# Reshaping a Nanobody Interface on the Ribonuclease P Protein

The target was the ribonuclease P protein component of *Candidatus* Legionella polyplacis. Ribonuclease P trims the leading ends of transfer RNA precursors.

Target sequence: MYFFGKSRRIFKTKDFELVFRNSERMVVFCFILLFWKNLLGDTSRLGIVLSKRIIKKSCNRNNIKRLIKETFRLITFINNLDIVILVNAKIVGLSNQCVIYILNDVWKKIQKINI

The binder was a nanobody, a single antibody domain that grips mainly through three loops, CDR1 to CDR3. Residues are numbered sequentially along each chain.

Starting design: EVQLVESGGGLVEAGGSLRLSCVASGLTFSDYNMAWFRQVPGQEREFVSHIYSIFSITYYADSVKGRFTISRDNAKNAMYLQMNELKPDDTAVYYCAAVDDRNLDVENPSNVDFWGQGTQVTVSS

Modelled complex:
């Protein structure tokens, strides 16, 4: 994935724990965003938390993850952030179009954050 | 029958520390997000802190951030609250709360599936 390589993704357990313990928090409808300043500093990174207990079928989980990643990679941030997005049960039953609309609103709000 | 039993409350001087425990029985502990609330007589229950089942993700009310630390031990069916630098304003009954882990809105007391009976914390000046 040309625009979503390892430098744009949080995948180390230690990096997740850092965001989990020190983060600021934003809630936008079905999404909870946890975010903290990225000390290594050249791009914002994304981790996605989506429980099997919320969405049972893996194809549906993968679809939601794809929408999150595709909308994220297009965003330029004022400050580089480590961001973890958690998906709440309120997402169940929303169309892809609705999810994309909410995600674009999410990213517009967080891209301007200066911490 | 689900039971949440708090312990560790008591009287402490300002600047002191207490550690609260909540032991759960009658539920699959790893399926629950856990939270602490507190209540002063005549007021609504106030959110203090929560810890999600998934990845033990924590969150704190602004009034306690940096002073309180929540943790959980799924093997012991237990949640803990380490309270440092206690202030008289922290005086309250502290309640353990359990919320099904599919509900991430654990700050809302209306979403709580099970409550403990509470433990009194009193901070003298």
């Amino acid at each position: 994935m040309y625009f979503f390589g390892k430098s744009r993704r949080i995948f180390k357990t230690k990096d997740f724990e850092l965001v989990f313990r020190n983060s600021e928090r934003m809630v936008v409808f079905c999404f909870i965003l946890l975010f903290w300043k990225n000390l290594l500093g050249d791009t914002s990174r994304l981790g996605i938390v989506l429980s099997k207990r919320i969405i049972k079928k893996s194809c549906n989980r993968n679809n939601i993850k794809r929408l999150i990643k595709e909308t994220f990679r297009l965003i330029t941030f004022i400050n580089n952030l480590d961001i973890v997005i958690l998906v709440n049960a309120k997402i169940v039953g929303l169309s892809n179009q609705c999810v994309i609309y909410i995600l674009n609103d999410v990213w517009k709000k967080i891209q301007k954050i200066n911490i | 029958e689900v039971q949440l039993v708090e312990s560790g409350g008591g009287l402490v001087e300002a600047g002191g520390s207490l550690r609260l425990s909540c032991v759960a029985s009658g539920l699959t502990f790893s399926d629950y997000n856990m939270a602490w609330f507190r209540q002063v007589p005549g007021q609504e229950r106030e959110f203090v802190s929560h810890i999600y089942s998934i990845f033990s993700i924590t969150y704190y009310a602004d009034s306690v951030k940096g002073r309180f630390t929540i943790s959980r031990d799924n093997a012991k069916n237990a949640m803990y609250l380490q309270m440092n630098e206690l202030k008289p304003d922290d005086t309250a009954v502290y309640y353990c709360a359990a919320v099904d882990d599919r509900n991430l809105d654990v700050e809302n007391p209306s979403n709580v599936d099970f409550w403990g009976q509470g433990t009194q914390v009193t901070v003298s000046s």

In the starting design, CDR2 lay against a largely greasy area of the target. Binder Ile54 and Phe55 packed on target Val49, Phe55 and Ile57 on target Phe20, Tyr52 on target Leu86, and Tyr59 on target Arg25. CDR3 combined both kinds of contact: Leu104 sat against target Ile32, Leu86 and Asn88, while Glu107 formed a salt bridge with target Arg25. Around target Arg53 gathered three binder acids, Asp31 (CDR1), Asp100 and Asp101, along with the like-charged Arg102.

The structures are models, and every verdict on binding rests on a computed estimate of the interface, not on an experiment. Each variant was compared with the current lead, the best design up to that point.

## 1. Asparagine in place of Ile57

Ile57, in CDR2, packed its greasy side chain on target Phe20. With asparagine there, the binder's predicted affinity moved downward, and the starting design remained the current lead. The model did not place the new side chain with confidence. A likely reason is that asparagine's polar group was a poor partner for phenylalanine.

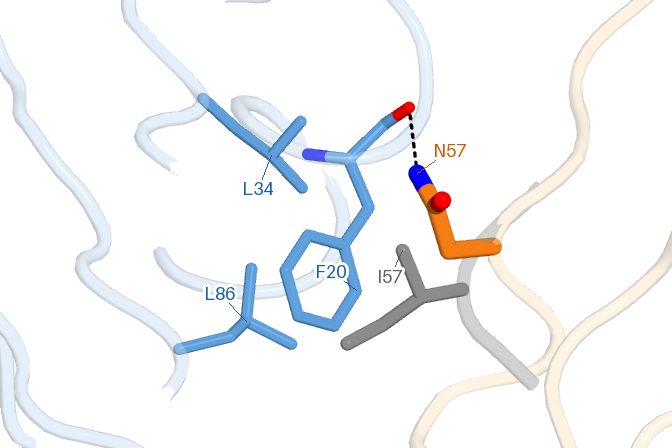
Asparagine in place of binder Ile57 (old side chain gray, new one orange), with target Phe20, Leu34 and Leu86 in blue. Here and below, any dashes link polar atoms that lie close in one sampled model; the description keeps to bonds found in a majority of the models.

## 2. Tyrosine in place of Asp101

Asp101, in CDR3, packed on target Arg53 and formed a salt bridge with it. The change to tyrosine left the binder's modelled hold on the target looser, so the lead stayed as it was. No reliable position emerged for the tyrosine. It carries no negative charge, so the salt bridge could not form, which probably explains the loss.

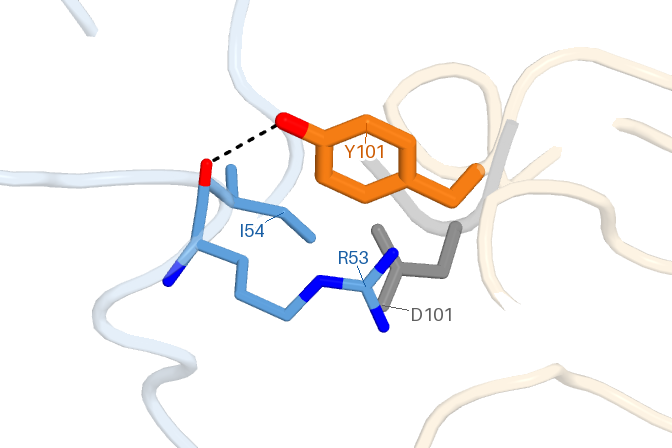
Tyrosine in place of binder Asp101, near target Arg53 and Ile54.

## 3. Serine in place of Ile57

This variant returned to Ile57 and its packing on target Phe20, now with a small polar replacement. The computed verdict was destabilizing for binding, and the lead was kept. Like asparagine, serine had no dependable placement. It offers little greasy surface, which probably left Phe20 without a good partner.

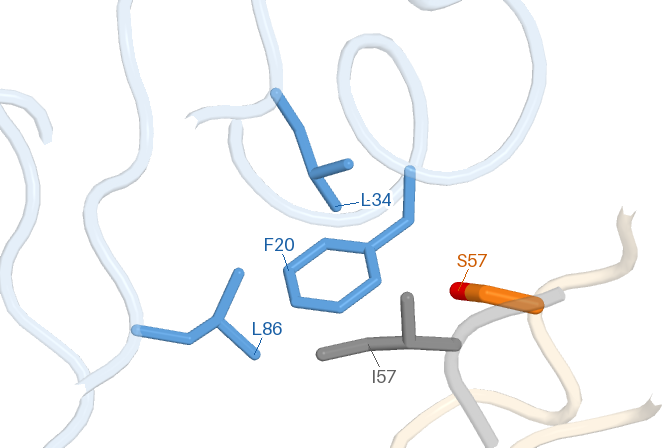
Serine in place of binder Ile57, with target Phe20, Leu34 and Leu86.

## 4. Tyrosine in place of Asp31

Asp31, in CDR1, packed on target Arg53 and formed a salt bridge with it. In the presence of tyrosine, predicted binding to the target appeared enhanced, and this variant became the current lead. Tyr31 still packed on Arg53 but gave up the salt bridge. An aromatic ring can pack well against arginine, and Asp101 was still there to supply negative charge, which may be why the exchange paid.

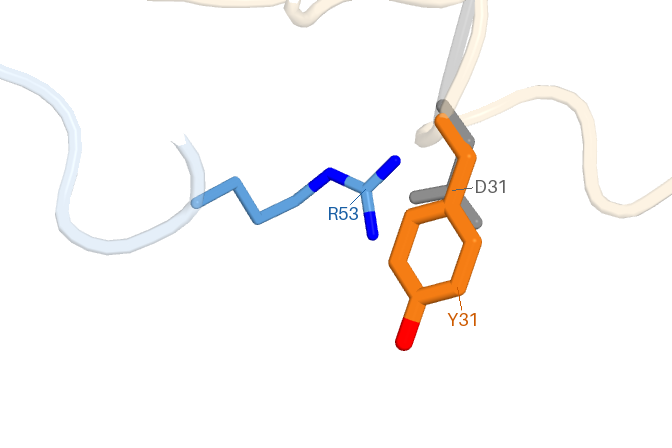
Tyrosine in place of binder Asp31, beside target Arg53.

## 5. Proline in place of Ser56

Ser56, in CDR2, made no steady contact with the target. With proline there, the binder's expected affinity moved downward, and the lead with Tyr31 was retained. Pro56 only grazed target Phe20. Nearby, Ile57 gained packing on target Val49, but Phe55 lost Phe20 and Leu104 lost target Ile32. Proline stiffens a backbone, so it may have disturbed the loop around it.

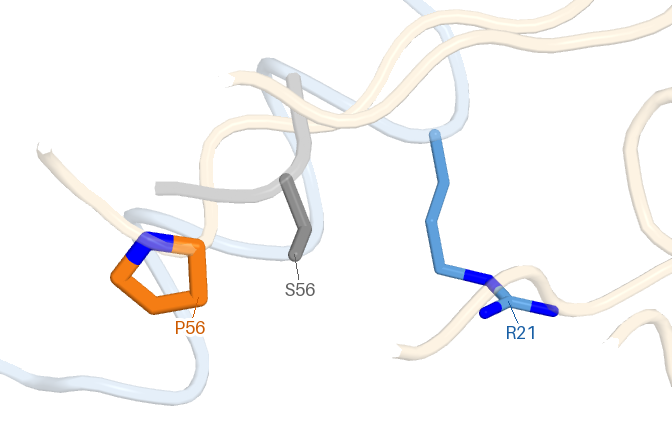
Proline in place of binder Ser56, near target Arg21.

## 6. Glutamine in place of Arg102

Arg102, in CDR3, packed on target Arg53 and Ile54, although its positive charge lay close to that of Arg53. The change to glutamine made the binder's computed hold far looser, and the lead did not change. The glutamine could not be placed confidently. Removing a like charge might have been expected to help, so the contacts do not fully explain this result; the loss of arginine's longer side chain may have cost packing.

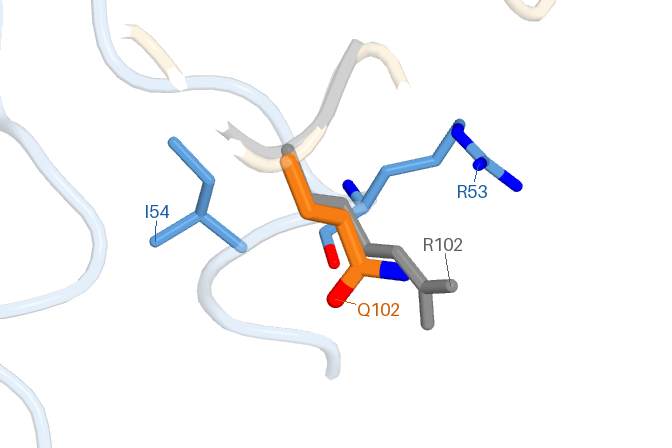
Glutamine in place of binder Arg102, laid onto the earlier design's pose, with target Arg53 and Ile54.

## 7. Histidine in place of Leu104

Leu104, in CDR3, packed on target Ile32 and Asn88 in the current lead. For histidine at this position, the predicted verdict was strongly destabilizing for binding, and the lead stood. The new ring had no confident placement. Histidine is more polar than leucine, and so probably a weaker match for a greasy neighbor such as Ile32.

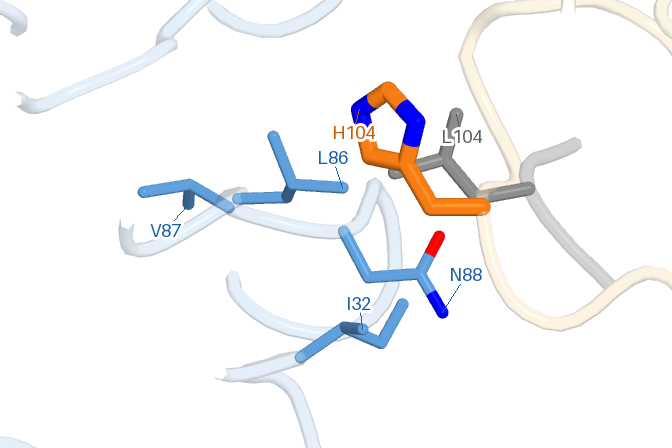
Histidine in place of binder Leu104, with target Ile32, Leu86, Val87 and Asn88.

## 8. Tryptophan in place of Asp101

Asp101 still packed on target Arg53 and held its salt bridge there. In the presence of tryptophan, modelled binding appeared greatly diminished, and the lead was unchanged. As with tyrosine, the model gave no trustworthy position for the ring. Tryptophan is also uncharged, so the likely cost was again the lost salt bridge.

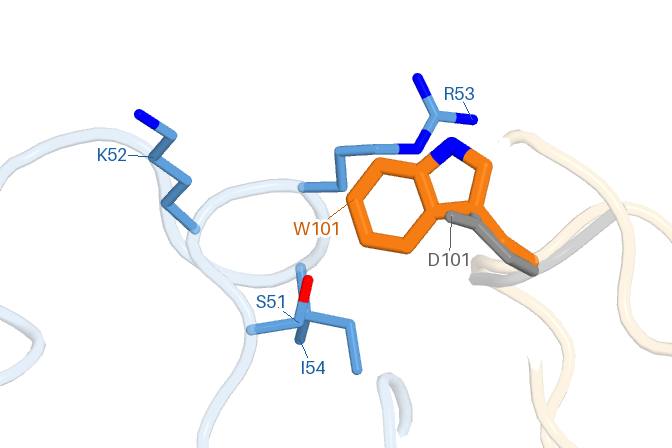
Tryptophan in place of binder Asp101, laid onto the earlier design's pose, with target Ser51, Lys52, Arg53 and Ile54.

## 9. Tryptophan in place of Glu107

Glu107, near the end of CDR3, formed a salt bridge with target Arg25. With tryptophan there, the binder's predicted affinity moved sharply upward, and this variant became the current lead, carrying Tyr31 and Trp107. Trp107 packed on target Arg25, Val27 and Ile32. Elsewhere, binder Lys65 hydrogen-bonded to the backbone of target Ser23, and binder Asp105 gained a hydrogen bond to target Asn88 and a salt bridge with target Lys90. The broad aromatic surface probably suited the two greasy residues while still covering the arginine.

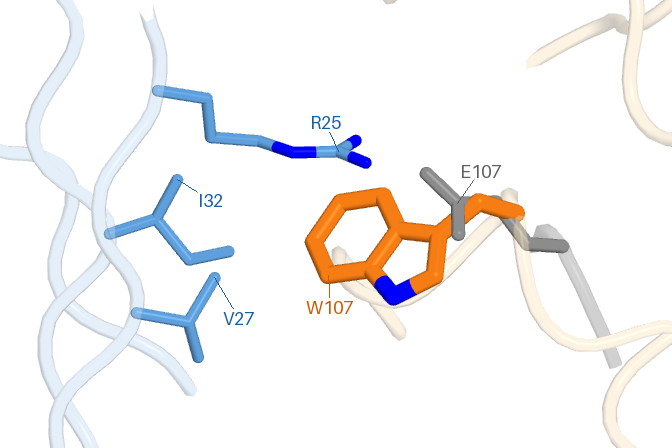
Tryptophan in place of binder Glu107, with target Arg25, Val27 and Ile32.

## 10. Tyrosine in place of Leu104

In the new lead, Leu104 packed on target Ile32, Leu86 and Asn88. The change to tyrosine left the binder's computed hold looser, and the lead was kept. Tyr104 packed on Ile32, Leu86 and Val87, while Asp105 lost its salt bridge with target Lys90. Since much of the packing survived, contacts alone do not settle the matter; tyrosine's greater bulk may have fitted less well.

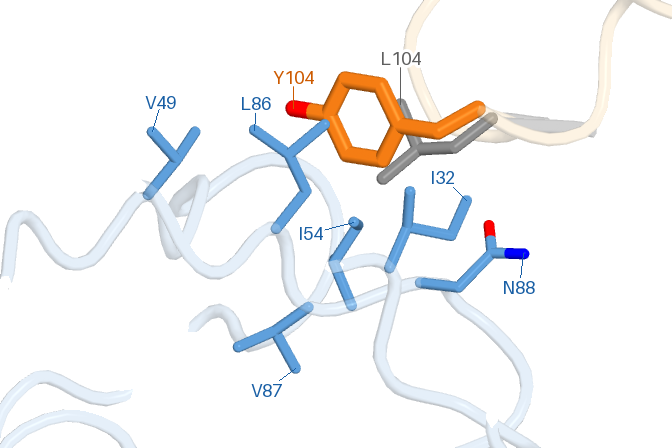
Tyrosine in place of binder Leu104, with target Ile32, Val49, Ile54, Leu86, Val87 and Asn88.

## 11. Glutamine in place of Leu104

The same leucine, with the same three target neighbors, was next exchanged for a polar side chain. The expected verdict was strongly destabilizing for binding, and the lead remained. Gln104 packed only on target Asn88. Tyr59 gained target Leu34, but Phe55 lost target Phe20, and backbone hydrogen bonds from Ser56 to target Arg21 and from Thr58 to Phe20 disappeared. Glutamine's polarity probably made it a poor partner for Ile32 and Leu86.

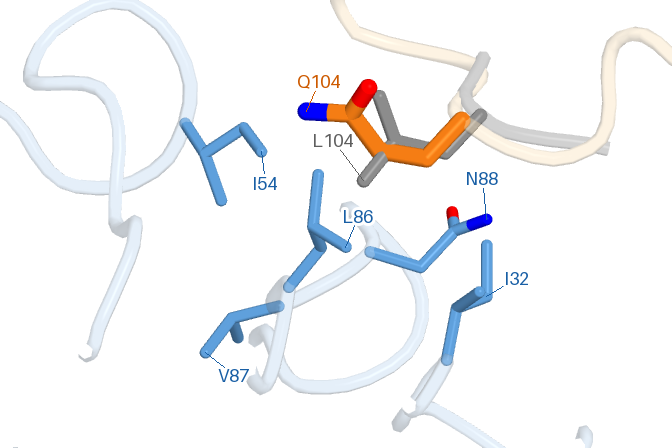
Glutamine in place of binder Leu104, with target Ile32, Ile54, Leu86, Val87 and Asn88.

## 12. Tyrosine in place of Ser56

In the current lead, the backbone of Ser56 hydrogen-bonded to target Arg21. In the presence of tyrosine, predicted binding appeared essentially unaffected, so the lead was not replaced. Tyr56 made no steady contact with the target. The serine side chain had not been making the contact, and the backbone bond itself seemed to matter little here.

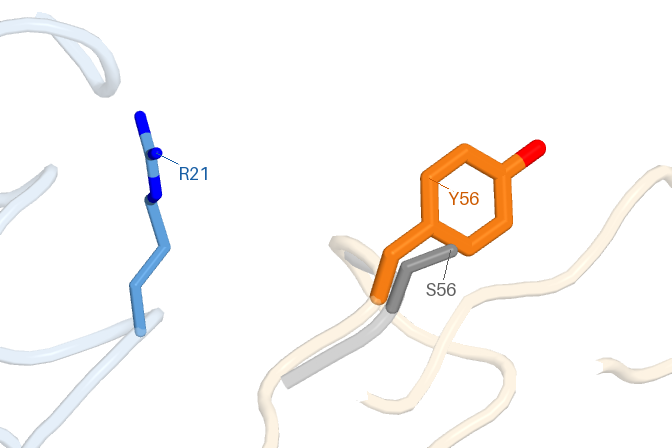
Tyrosine in place of binder Ser56, near target Arg21.

## 13. Lysine in place of Ile54

Ile54, in CDR2, packed on target Val49. With lysine there, the binder's modelled affinity moved sharply downward, and the lead held. Lys54 merely brushed target Ser51. Ile57 gained Val49 and Tyr59 gained Leu34, but Phe55 lost Phe20, and the backbone bonds from Ser56 and Thr58 were gone. A charged side chain was probably ill suited to greasy Val49.

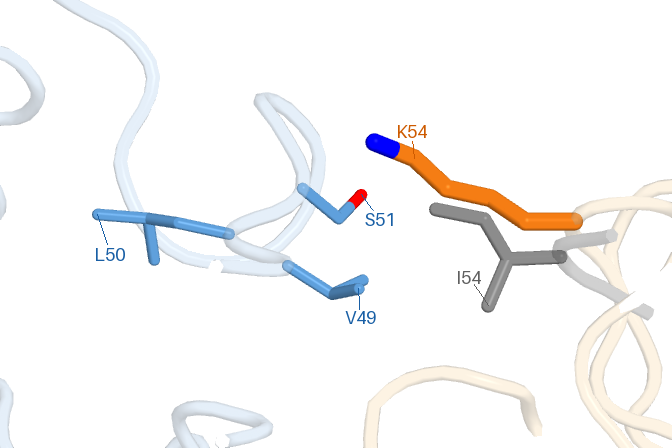
Lysine in place of binder Ile54, with target Val49, Leu50 and Ser51.

## 14. Aspartate in place of Tyr31

Tyr31 packed on target Arg53, and this change reversed the exchange of variant 4, now with Trp107 present. The binder's predicted hold became looser, and Tyr31 stayed in the lead. Asp31 regained its salt bridge with Arg53 and still packed on it. The extra charge pairing apparently did not make up for the lost aromatic surface.

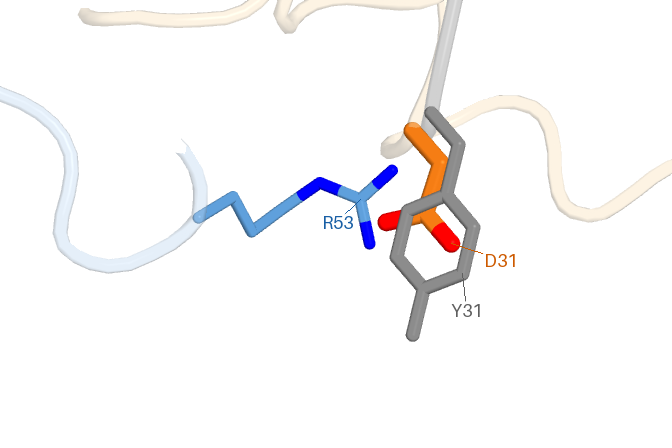
Aspartate in place of binder Tyr31, beside target Arg53.

## 15. Asparagine in place of Asp101

Asp101 packed on target Arg53 and formed a salt bridge with it; asparagine is similar in size but uncharged. The computed verdict was strongly destabilizing for binding, and the lead was retained. Asn101 kept the packing and made a hydrogen bond to Arg53. Phe55 lost Phe20, and the Ser56 and Thr58 backbone bonds vanished. The missing negative charge is the likeliest cause.

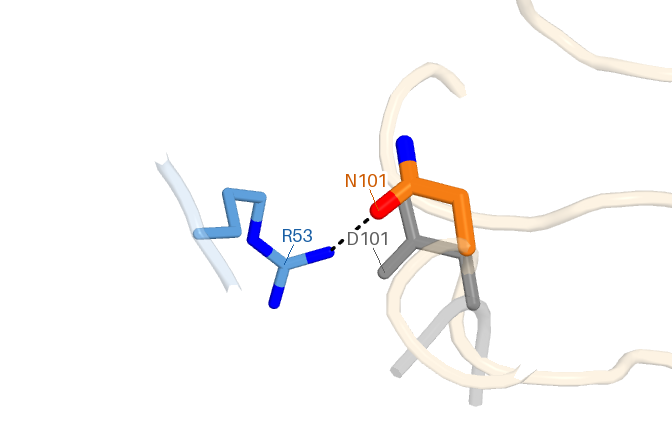
Asparagine in place of binder Asp101, beside target Arg53.

## 16. Aspartate in place of Tyr59

Tyr59, in CDR2, packed on target Arg25. In the presence of aspartate, expected binding appeared greatly diminished, and the lead did not change. Although an acid could in principle pair with arginine, the model found no confident position for Asp59. The loss of tyrosine's large aromatic surface probably outweighed any such benefit.

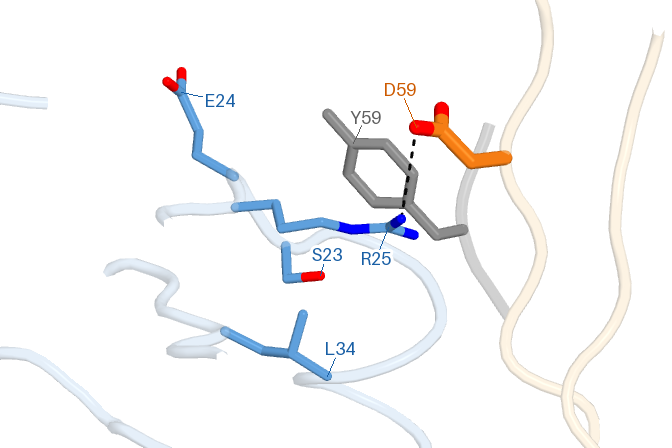
Aspartate in place of binder Tyr59, with target Ser23, Glu24, Arg25 and Leu34.

## 17. Glutamate in place of Phe55

Phe55, in CDR2, packed on target Met1, Phe20 and Val49. With glutamate there, the binder's predicted affinity moved upward, and this variant became the current lead. Glu55 packed on Met1 and hydrogen-bonded to its backbone. Ile54 gained Ser51, Ile57 gained Val49 and Tyr59 gained Leu34, while Leu104 lost Leu86 and the Ser56 and Thr58 backbone bonds were lost. The new polar contact at Met1, with greasy neighbors still covering Phe20 and Val49, may explain the gain.

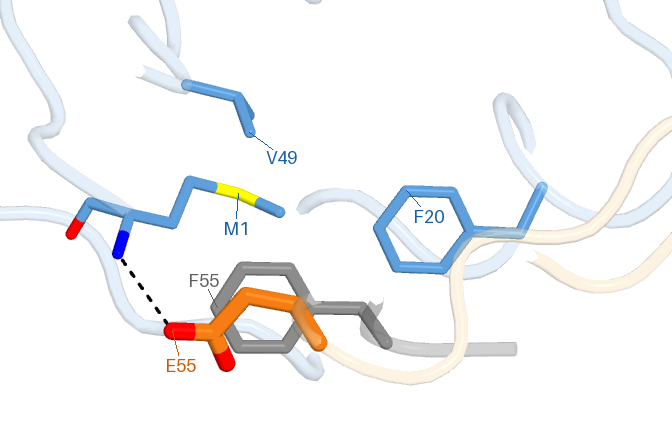
Glutamate in place of binder Phe55, with target Met1, Phe20 and Val49.

## The final design

The last variant was the best overall, and its predicted binding was far stronger than that of the starting design. It carried three changes: tyrosine in place of Asp31, tryptophan in place of Glu107, and glutamate in place of Phe55.

Final design: EVQLVESGGGLVEAGGSLRLSCVASGLTFSYYNMAWFRQVPGQEREFVSHIYSIESITYYADSVKGRFTISRDNAKNAMYLQMNELKPDDTAVYYCAAVDDRNLDVWNPSNVDFWGQGTQVTVSS

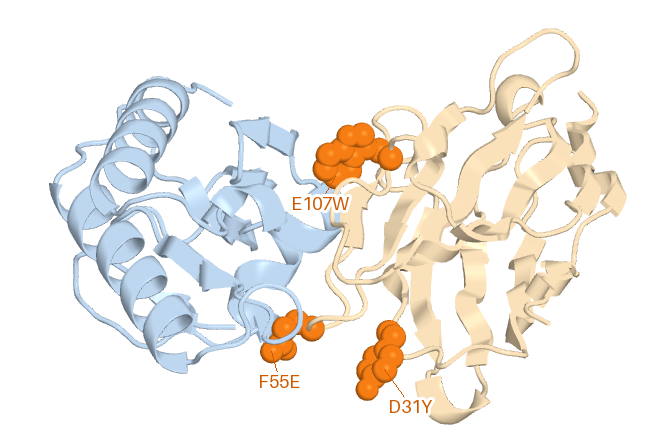
The whole final complex, with the target in pale blue, the binder in pale orange, and the side chains that differ from the start as orange spheres.

## What this target wants from a binder

The predictions favor greasy side chains where the target is greasy: isoleucine at binder positions 54 and 57, facing target Val49 and Phe20, and leucine at 104, facing Ile32. Polar replacements at all three were predicted to weaken binding, as was the bulkier Tyr104.

Target Arg53 favored a division of labor: an acid at 101, where three uncharged substitutes all fared worse, and an aromatic ring at 31, where tyrosine beat aspartate in both directions. Arg102 also seemed worth keeping, though the reason is unclear.

Along target Arg25, aromatic surface was favored over acids: tryptophan at 107 and tyrosine at 59. At 55, glutamate reaching Met1 was preferred to phenylalanine, so a greasy contact is not always the better one. Position 56 tolerated tyrosine but not proline.

The designs to avoid, on these predictions, put polar groups against the greasy patch or leave Arg53 without its acid at 101.